Side-chain substitutions in a minibinder directed at a bacterial DUF1990 domain-containing protein

The target had the sequence: MTQRVKGGTVLLDEFLPSYHFSERHGLEIDAPPDKVFETVMRCDLSESHLVRWLFRLRNLPRGAIKLEGLERIGFRILKVWQDREVVIGLVGRFWTLSGGIVPIRADEFERFDAAGYAKAAFNFLLEPLDLERTALTTETRIWCTCPWSKRSFGFYWAMIRPWSGLIRREWLRLVRRNAER

The starting design, a 70-residue minibinder, had the sequence: DEEARFRRFFLAALEIFRRNGASGRELAAAFAASGSLYGKLAASENEEEALEEFKERLDEFIRRYLRERQ

The two are predicted to dock like this:
């Protein structure tokens, strides 16, 4: 069970309050929230040698890997709360070869309920620890729209979860490094 | 129960991936196929028959479809 962020509104709850699967990672950064947020929005994962090698092993596109670049593969930035939270969504049949991605607008994500899909949403959430330090977390939530998709996705998720965790932790470390520079 | 069934299918899938030497892009396709097959077969009342069918179809997928990309 994921621990809720203390005392604040979480935009991720607006888009996917209920979920079947989740993953959460976090770290503390010695930088104020505005600098950390700027870094989240501009950080390029391809700066990590590790991420580049993992992408090449997976035959994924080379070049810059930023939040806005994810829209080329079907992700959609759902909402931005400056210096506090960004939420990204994706709908598809991720356990299929094509991925079965449904192109959605931000205002369509919450109400999407067609059977046989998985709805995924993830965030970057900033909590000020003090004036010069920020807690940065990323949480991924997945809601499956029927029992069949829940079984299919759940099995698939178990296979990919270690890789997802590795990428997510590296992402957070890059943000910390760039923000603390 | 459901956790034990999941584990049996999961371990079987991993052995099939190892035996066939799937890597990189092939693993991504294999993970997807295993998820799809599990979703279809795991609801069966006959777990033993479902597991054998799962193994056969996953092995055939890896050998046939992934080899065609080579």
């Amino acid at each position: 069970m994921t621990q809720r962020v203390k005392g604040g509104t979480v935009l991720l709850d607006e888009f996917l309050p209920s979920y079947h699967f989740s993953e959460r990672h976090g770290l503390e950064i010695d930088a104020p929230p505005d600098k950390v947020f700027e870094t989240v929005m501009r950080c390029d994962l391809s700066e990590s040698h590790l991420v580049r090698w993992l992408f090449r092993l997976r035959n994924l596109p080379r070049g810059a890997i930023k939040l806005e670049g994810l829209e080329r593969i079907g992700f959609r930035i759902l909402k931005v709360w400056q210096d506090r939270e960004v939420v990204i969504g994706l709908v598809g049949r991720f356990w299929t070869l094509s991925g079965g991605i449904v192109p959605i607008r931000a205002d369509e994500f919450e109400r999407f309920d067609a059977a046989g899909y998985a709805k995924a949403a993830f965030n970057f959430l900033l909590e000020p620890l003090d004036l010069e330090r920020t807690a940065l977390t990323t949480e991924t939530r997945i809601w499956c729209t029927c029992p069949w998709s829940k079984r299919s996705f759940g099995f698939y998720w178990a296979m990919i979860r270690p890789w997802s965790g590795l990428i997510r932790r590296e992402w957070l470390r890059l943000v910390r490094r760039n923000a603390e520079r | 129960d459901e956790e034990a069934r999941f584990r049996r299918f999961f371990l079987a899938a991993l052995e099939i991936f190892r035996r066939n030497g799937a890597s990189g892009r092939e693993l991504a396709a294999a993970f997807a196929a295993s998820g799809s097959l599990y979703g279809k077969l795991a609801a069966s009342e006959n777990e033993e028959e479902a597991l054998e069918e799962f193994k056969e179809r996953l092995d055939e997928f890896i050998r046939r479809y992934l080899r065609e990309r080579q």

The site comprised a helical stretch of the target bearing Arg151, Ser152, Phe155, Tyr156, Ala158 and Met159, a loop bearing Trp95, Thr96 and Leu97, and the segment around Arg58. The binder met it mainly with its first two helices. All structures and outcomes described here were computed, and none was measured. Each mutant was built on, and compared with, the best design so far, called the incumbent.

The first mutant combined Phe17Trp and Ala32Trp. Phe17, in helix 1, had rested on the target's Met159, and Ala32, in helix 2, on its Trp95 and Thr96. The mutant underperformed the starting design by a wide margin in silico and could not be placed reliably on the target. One or both indole rings may have been too large.

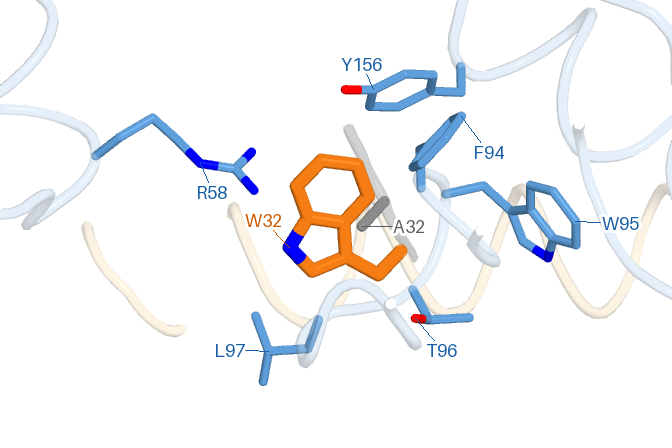
Ala32Trp beside the target's Trp95, Thr96 and Leu97, with the old side chain gray, the new one orange and target residues blue. Only one of the repeated predictions is pictured each time, with dashes for its possible hydrogen bonds; only those that persist from model to model count as bonds in the text.

Phe9Ala, Ala33Tyr and Tyr38Lys came next. Phe9 had packed against the target's Phe155, Ala33 had grazed its Trp95, and Tyr38 had lain against its Arg151 and Phe155. This mutant also underperformed severely, with no dependable binding geometry. Stripping aromatic rings from around the target's Phe155, and putting a positive charge near its Arg151, were plausible causes.

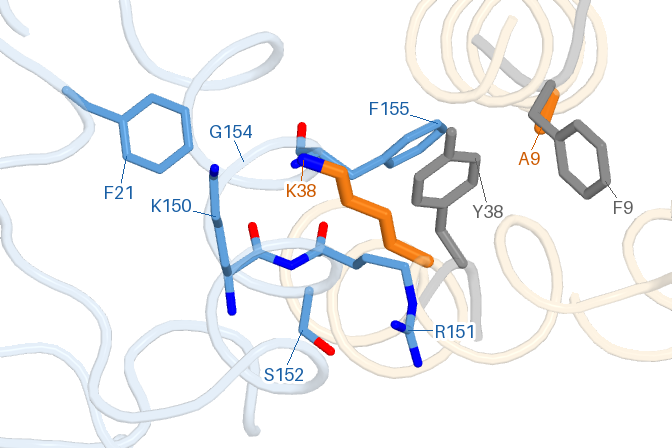
Tyr38Lys and Phe9Ala, superimposed on the starting design's pose, near the target's Arg151 and Phe155.

Another mutant carried Phe10Tyr, Gly35Ala and Ser36Glu. Phe10 had touched the target's Phe155, Ala158 and Met159, while Gly35 and Ser36 had only brushed the area around its Trp95 and Ser152. The result was an in silico tie. Ala35 packed on the target's Trp95 and Phe155 and made a backbone hydrogen bond with its Ser152, and Glu36 formed a salt bridge to its Arg93 and a hydrogen bond to its Trp95. However, binder positions 9, 10, 13 and 14 all lost contacts, perhaps cancelling these gains.

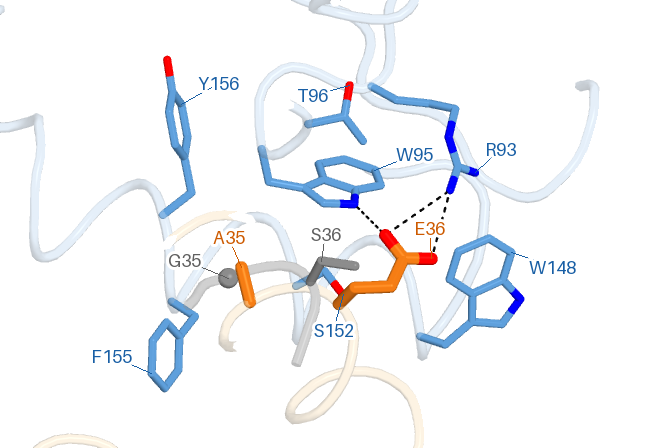
Gly35Ala and Ser36Glu with the target's Arg93, Trp95, Ser152 and Phe155.

Phe9Arg and Ser36Trp replaced a ring touching the target's Phe155 and a small residue at the edge of its Trp95 and Ser152. The pair underperformed heavily, and the model found no convincing arrangement of the complex. Either a charge beside the hydrophobic patch or added bulk at position 36 could have been responsible.

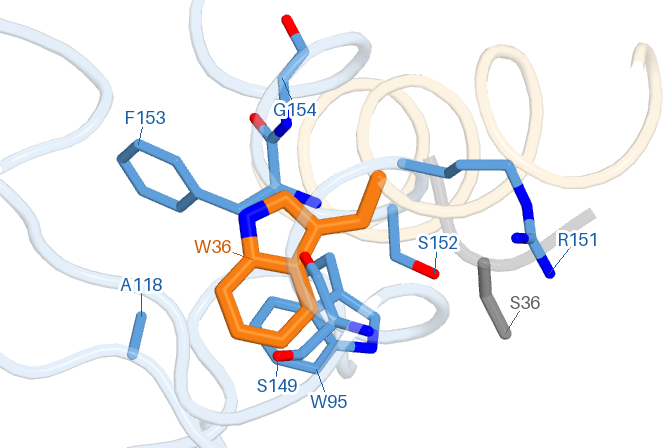
Ser36Trp, overlaid on the starting design's pose, near the target's Trp95 and Ser152.

Ser36Glu was then paired with Phe31Ile, at a helix 2 position that had contacted the target's Tyr156, Met159 and Ile160. This mutant outperformed the starting design in silico and became the incumbent. Ile31 kept the target's Tyr156 and Met159 but not its Ile160, and Glu36 lay against its Trp95 without the earlier salt bridge. A smaller hydrophobic residue at 31 may have let the helix seat better, although neither mutation was tested alone.

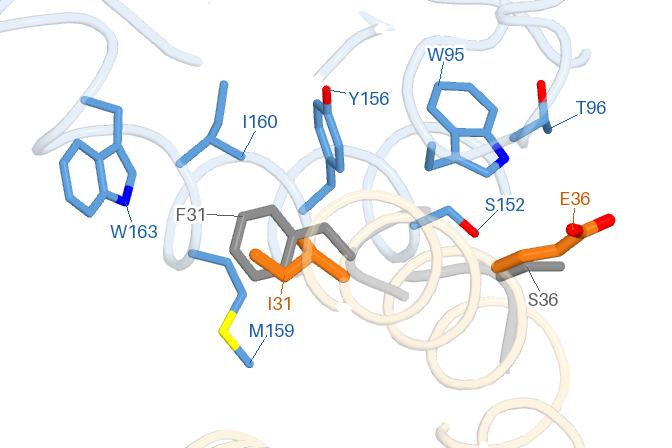
Phe31Ile and Ser36Glu with the target's Trp95, Tyr156, Met159 and Ile160.

Ala28Leu, Ala32Met and Gly35Ser enlarged three small residues along helix 2. Ala28 had scarcely reached the target's Leu57 and Arg58, Ala32 had touched its Trp95 and Thr96, and Gly35 had made a backbone hydrogen bond with its Ser152. The mutant outperformed the incumbent, and all three mutations were carried forward. Leu28 packed on the target's Arg58, and Met32 extended to its Leu97. Ser35 kept the existing bond, packed against the target's Phe155 and Tyr156, and hydrogen-bonded to the backbone of the latter. Filling these spaces probably outweighed the contacts shed by binder residues 9, 34 and 36.

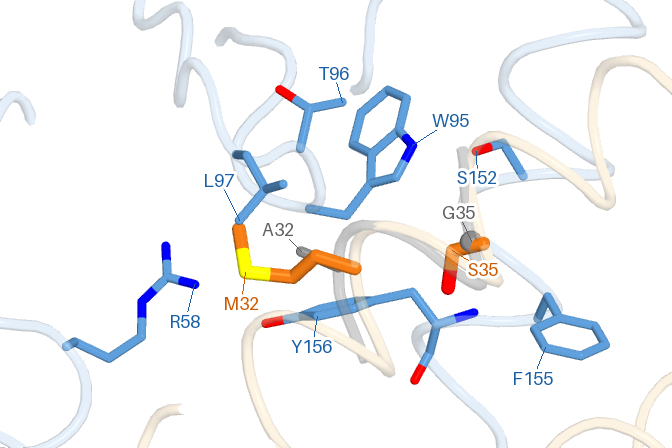
Ala32Met and Gly35Ser with the target's Trp95, Thr96, Leu97, Ser152 and Tyr156.

In helix 1, Ala13Gly and Leu14Asn altered residues resting on the target's Phe155 and Met159, respectively. The mutant drew level with the incumbent, which was retained. Gly13 had no persistent contact and the binder's Phe10 slipped off the target's Phe155, but Asn14 still touched its Met159. The original side chains at 13 and 14 thus appeared dispensable.

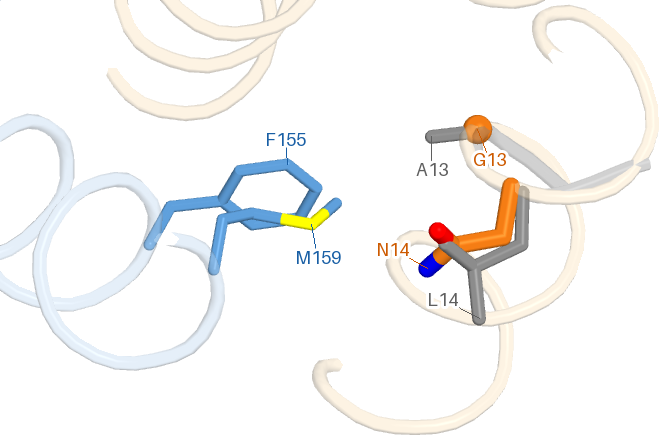
Leu14Asn and Ala13Gly with the target's Phe155 and Met159.

Leu28Met and Lys40Ile changed the residue lying on the target's Arg58 and one skimming its Trp148. In silico performance was essentially unchanged, and neither was kept. Met28 took over the same packing, while Ile40 remained peripheral. Either aliphatic residue at 28 seemed able to cover the hydrocarbon part of the arginine.

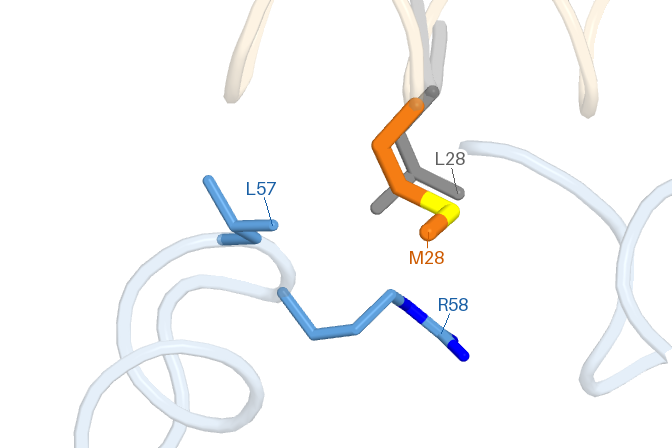
Leu28Met beside the target's Leu57 and Arg58.

Phe6His, Phe10Asp and Glu36Asp were introduced together. Both phenylalanines had packed on the target's Phe155 and Ala158, Phe10 also on its Met159, and Glu36 by now on its Thr96. The mutant underperformed. His6 held only the target's Phe155, Asp10 was almost out of contact, and Asp36 lay against its Trp95 instead. Polar groups, especially a carboxylate, were probably poor partners for the nonpolar surface under helix 1.

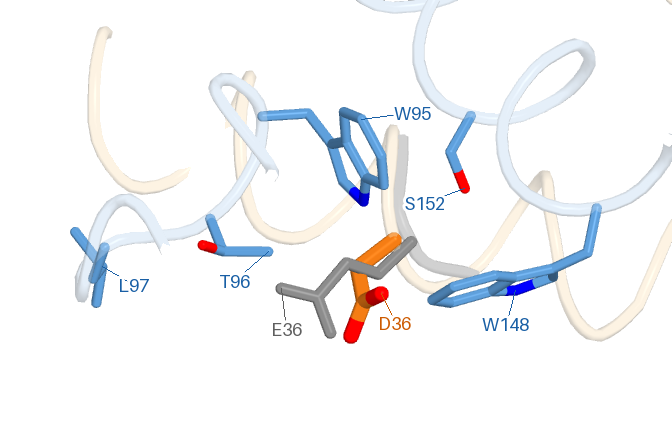
Glu36Asp near the target's Trp95, Thr96 and Leu97.

A further mutant combined Phe17Tyr, Arg25Phe and Glu36Lys. Phe17 had touched the target's Met159 and Glu36 its Thr96, while Arg25 had packed on its Leu57 and hydrogen-bonded to the backbone of its Arg56. This combination likewise underperformed in silico. Tyr17 preserved its contact, but Phe25 and Lys36 made only glancing ones. The lost hydrogen bond, which phenylalanine's side chain cannot supply, or the charge reversal at 36 could have explained the decline.

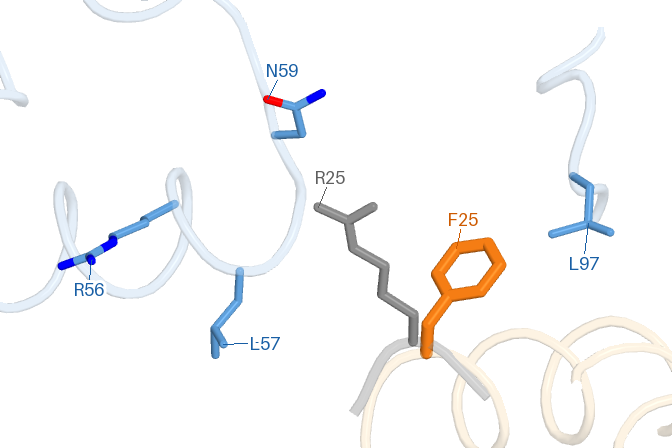
Arg25Phe with the target's Arg56, Leu57 and Leu97.

Ala13Tyr and Leu28Ala enlarged a residue on the target's Phe155 and shortened the one on its Arg58. The mutant underperformed the incumbent by a large margin. Neither new residue held a stable contact, and the binder's Phe6 and Phe10 left the target's Ala158, while Leu14 left its Met159. Since glycine had been tolerated at 13, the bulk of tyrosine may have displaced helix 1, compounding the lost packing at 28.

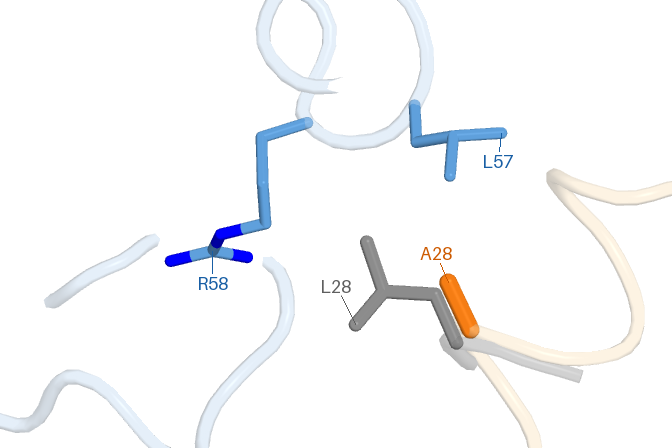
Leu28Ala beside the target's Leu57 and Arg58.

Phe10Ile, Ala29Ile and Tyr38Leu placed branched aliphatic residues at two aromatic positions around the target's Phe155 and at one bordering its Leu97. The mutant underperformed sharply. Ile29 gained packing on the target's Leu97, but Ile10 lost its Ala158 and Leu38 lost its Arg151. Hydrophobicity alone apparently did not replace the broad, flat rings.

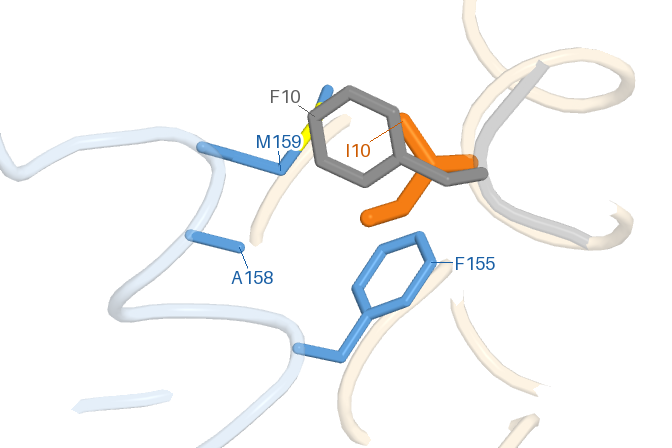
Phe10Ile with the target's Phe155, Ala158 and Met159.

Met32Gln and Tyr38Ile altered the residue spanning the target's Trp95, Thr96 and Leu97 and the ring against its Arg151 and Phe155. Severe underperformance followed in silico, with no trustworthy placement of the binder. An amide may have suited the largely nonpolar loop poorly, and isoleucine could not stack against an arginine as tyrosine can.

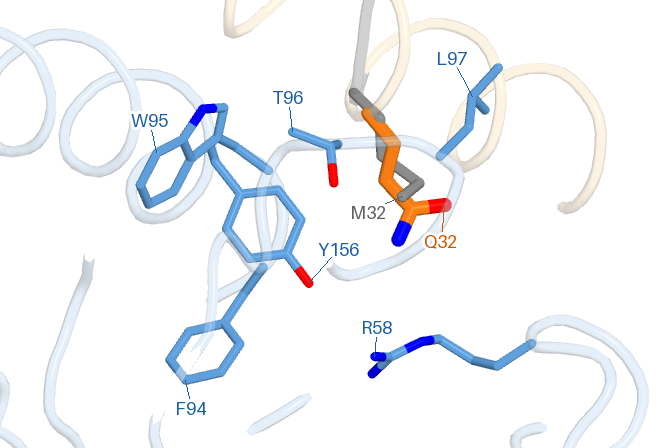
Met32Gln with the target's Trp95, Thr96 and Leu97.

Met32Trp was combined with Phe61Val, in helix 3, so that both mutations replaced residues touching the target's Leu97. The mutant underperformed. Trp32 kept the loop contacts and added the target's Arg58 and Tyr156, whereas Val61 no longer reached the target consistently. The wider contact did not translate into an advantage, perhaps because of crowding or the missing ring at 61.

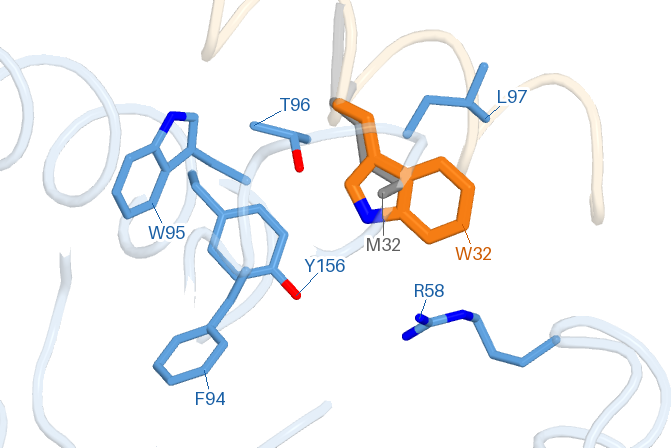
Met32Trp among the target's Arg58, Trp95, Thr96, Leu97 and Tyr156.

Ile31Arg and Ser35Gly changed two residues packed against the target's Tyr156. Here too the incumbent was the stronger in silico. Arg31 touched only the target's Met159, and Gly35 retained only the backbone bond to its Ser152. The underperformance was consistent with losing both packing and hydrogen bonding at that tyrosine while bringing a charge into nonpolar surroundings.

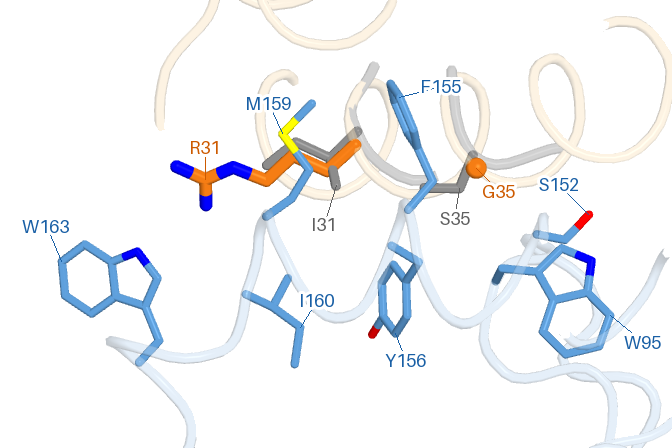
Ser35Gly and Ile31Arg with the target's Ser152, Phe155, Tyr156 and Met159.

Met32Phe and Ser34Leu replaced the methionine on the target's Trp95 loop and a serine on the fringe of its Phe155 and Met159. The mutant underperformed greatly. Phe32 reached the same target residues as tryptophan had, and Leu34 packed on the target's Phe155, although the binder's Ala13 lost that contact. The largely enriched contacts did not explain the result, but overpacking was a possibility.

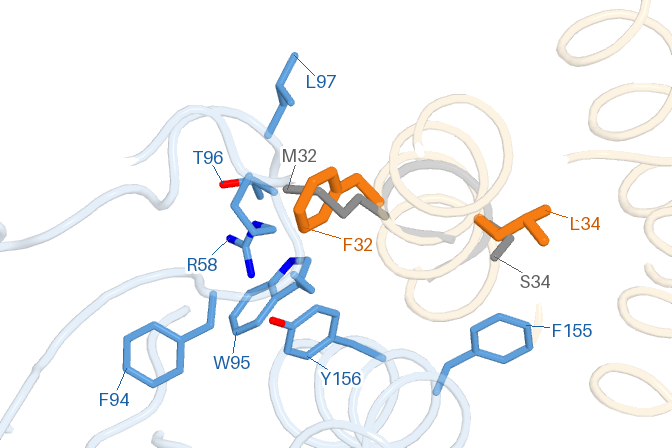
Met32Phe and Ser34Leu with the target's Trp95, Leu97, Phe155 and Tyr156.

Leu28Tyr, Tyr38Glu and Lys40Arg changed the residues facing the target's Arg58, its Arg151 and Phe155, and, marginally, its Trp148. The mutant underperformed drastically in silico, and its position on the target was uncertain. Glutamate might have paired with the target's Arg151, but probably could not replace the ring against its Phe155. Tyrosine at 28 may also have fitted poorly.

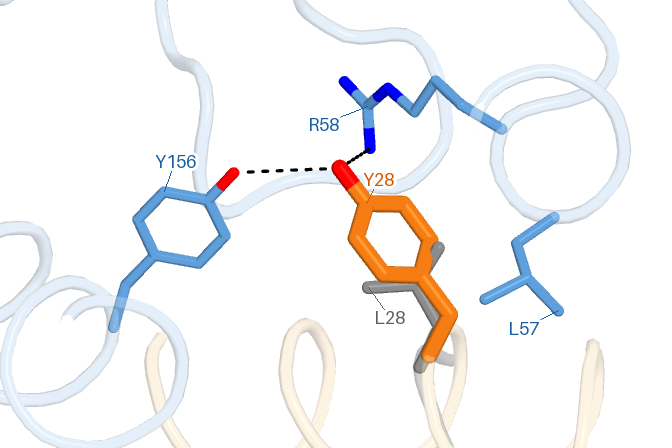
Leu28Tyr near the target's Leu57, Arg58 and Tyr156.

The best design overall therefore carried Ala28Leu, Phe31Ile, Ala32Met, Gly35Ser and Ser36Glu, all in helix 2. It far outperformed the starting design in silico, and its interface was predicted with confidence. Its sequence was: DEEARFRRFFLAALEIFRRNGASGRELLAAIMASSELYGKLAASENEEEALEEFKERLDEFIRRYLRERQ

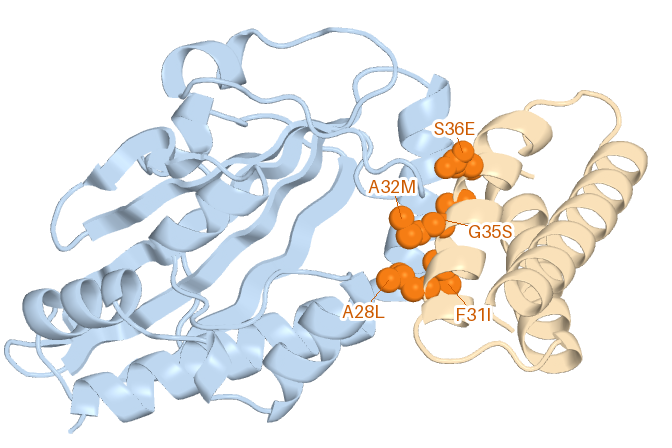
The final complex, with the target pale blue, the binder pale orange and side chains differing from the start as orange spheres.

Because mutations always came in groups, the preferences at single positions remained inferences. The predictions favored aromatic residues at binder positions 6, 10 and 38 around the target's Phe155, with Tyr38 also covering its Arg151. Every mutant lacking that tyrosine fared far worse. Along helix 2, they favored leucine or methionine at 28 against the target's Arg58, isoleucine at 31 against its Tyr156 and Met159, and flexible methionine at 32 across its Trp95 loop. Serine at 35 supplied a compact hydrogen-bonding group beside the target's Tyr156, and glutamate was the preferred residue at 36. The binder's Arg25 and Phe61 appeared worth retaining at the margins, whereas positions 14 and 40 tolerated change. The predictions disfavored large rings at 13, 32 and 36, charges at 10, 31 and 38, and bulk added merely to touch more of the target.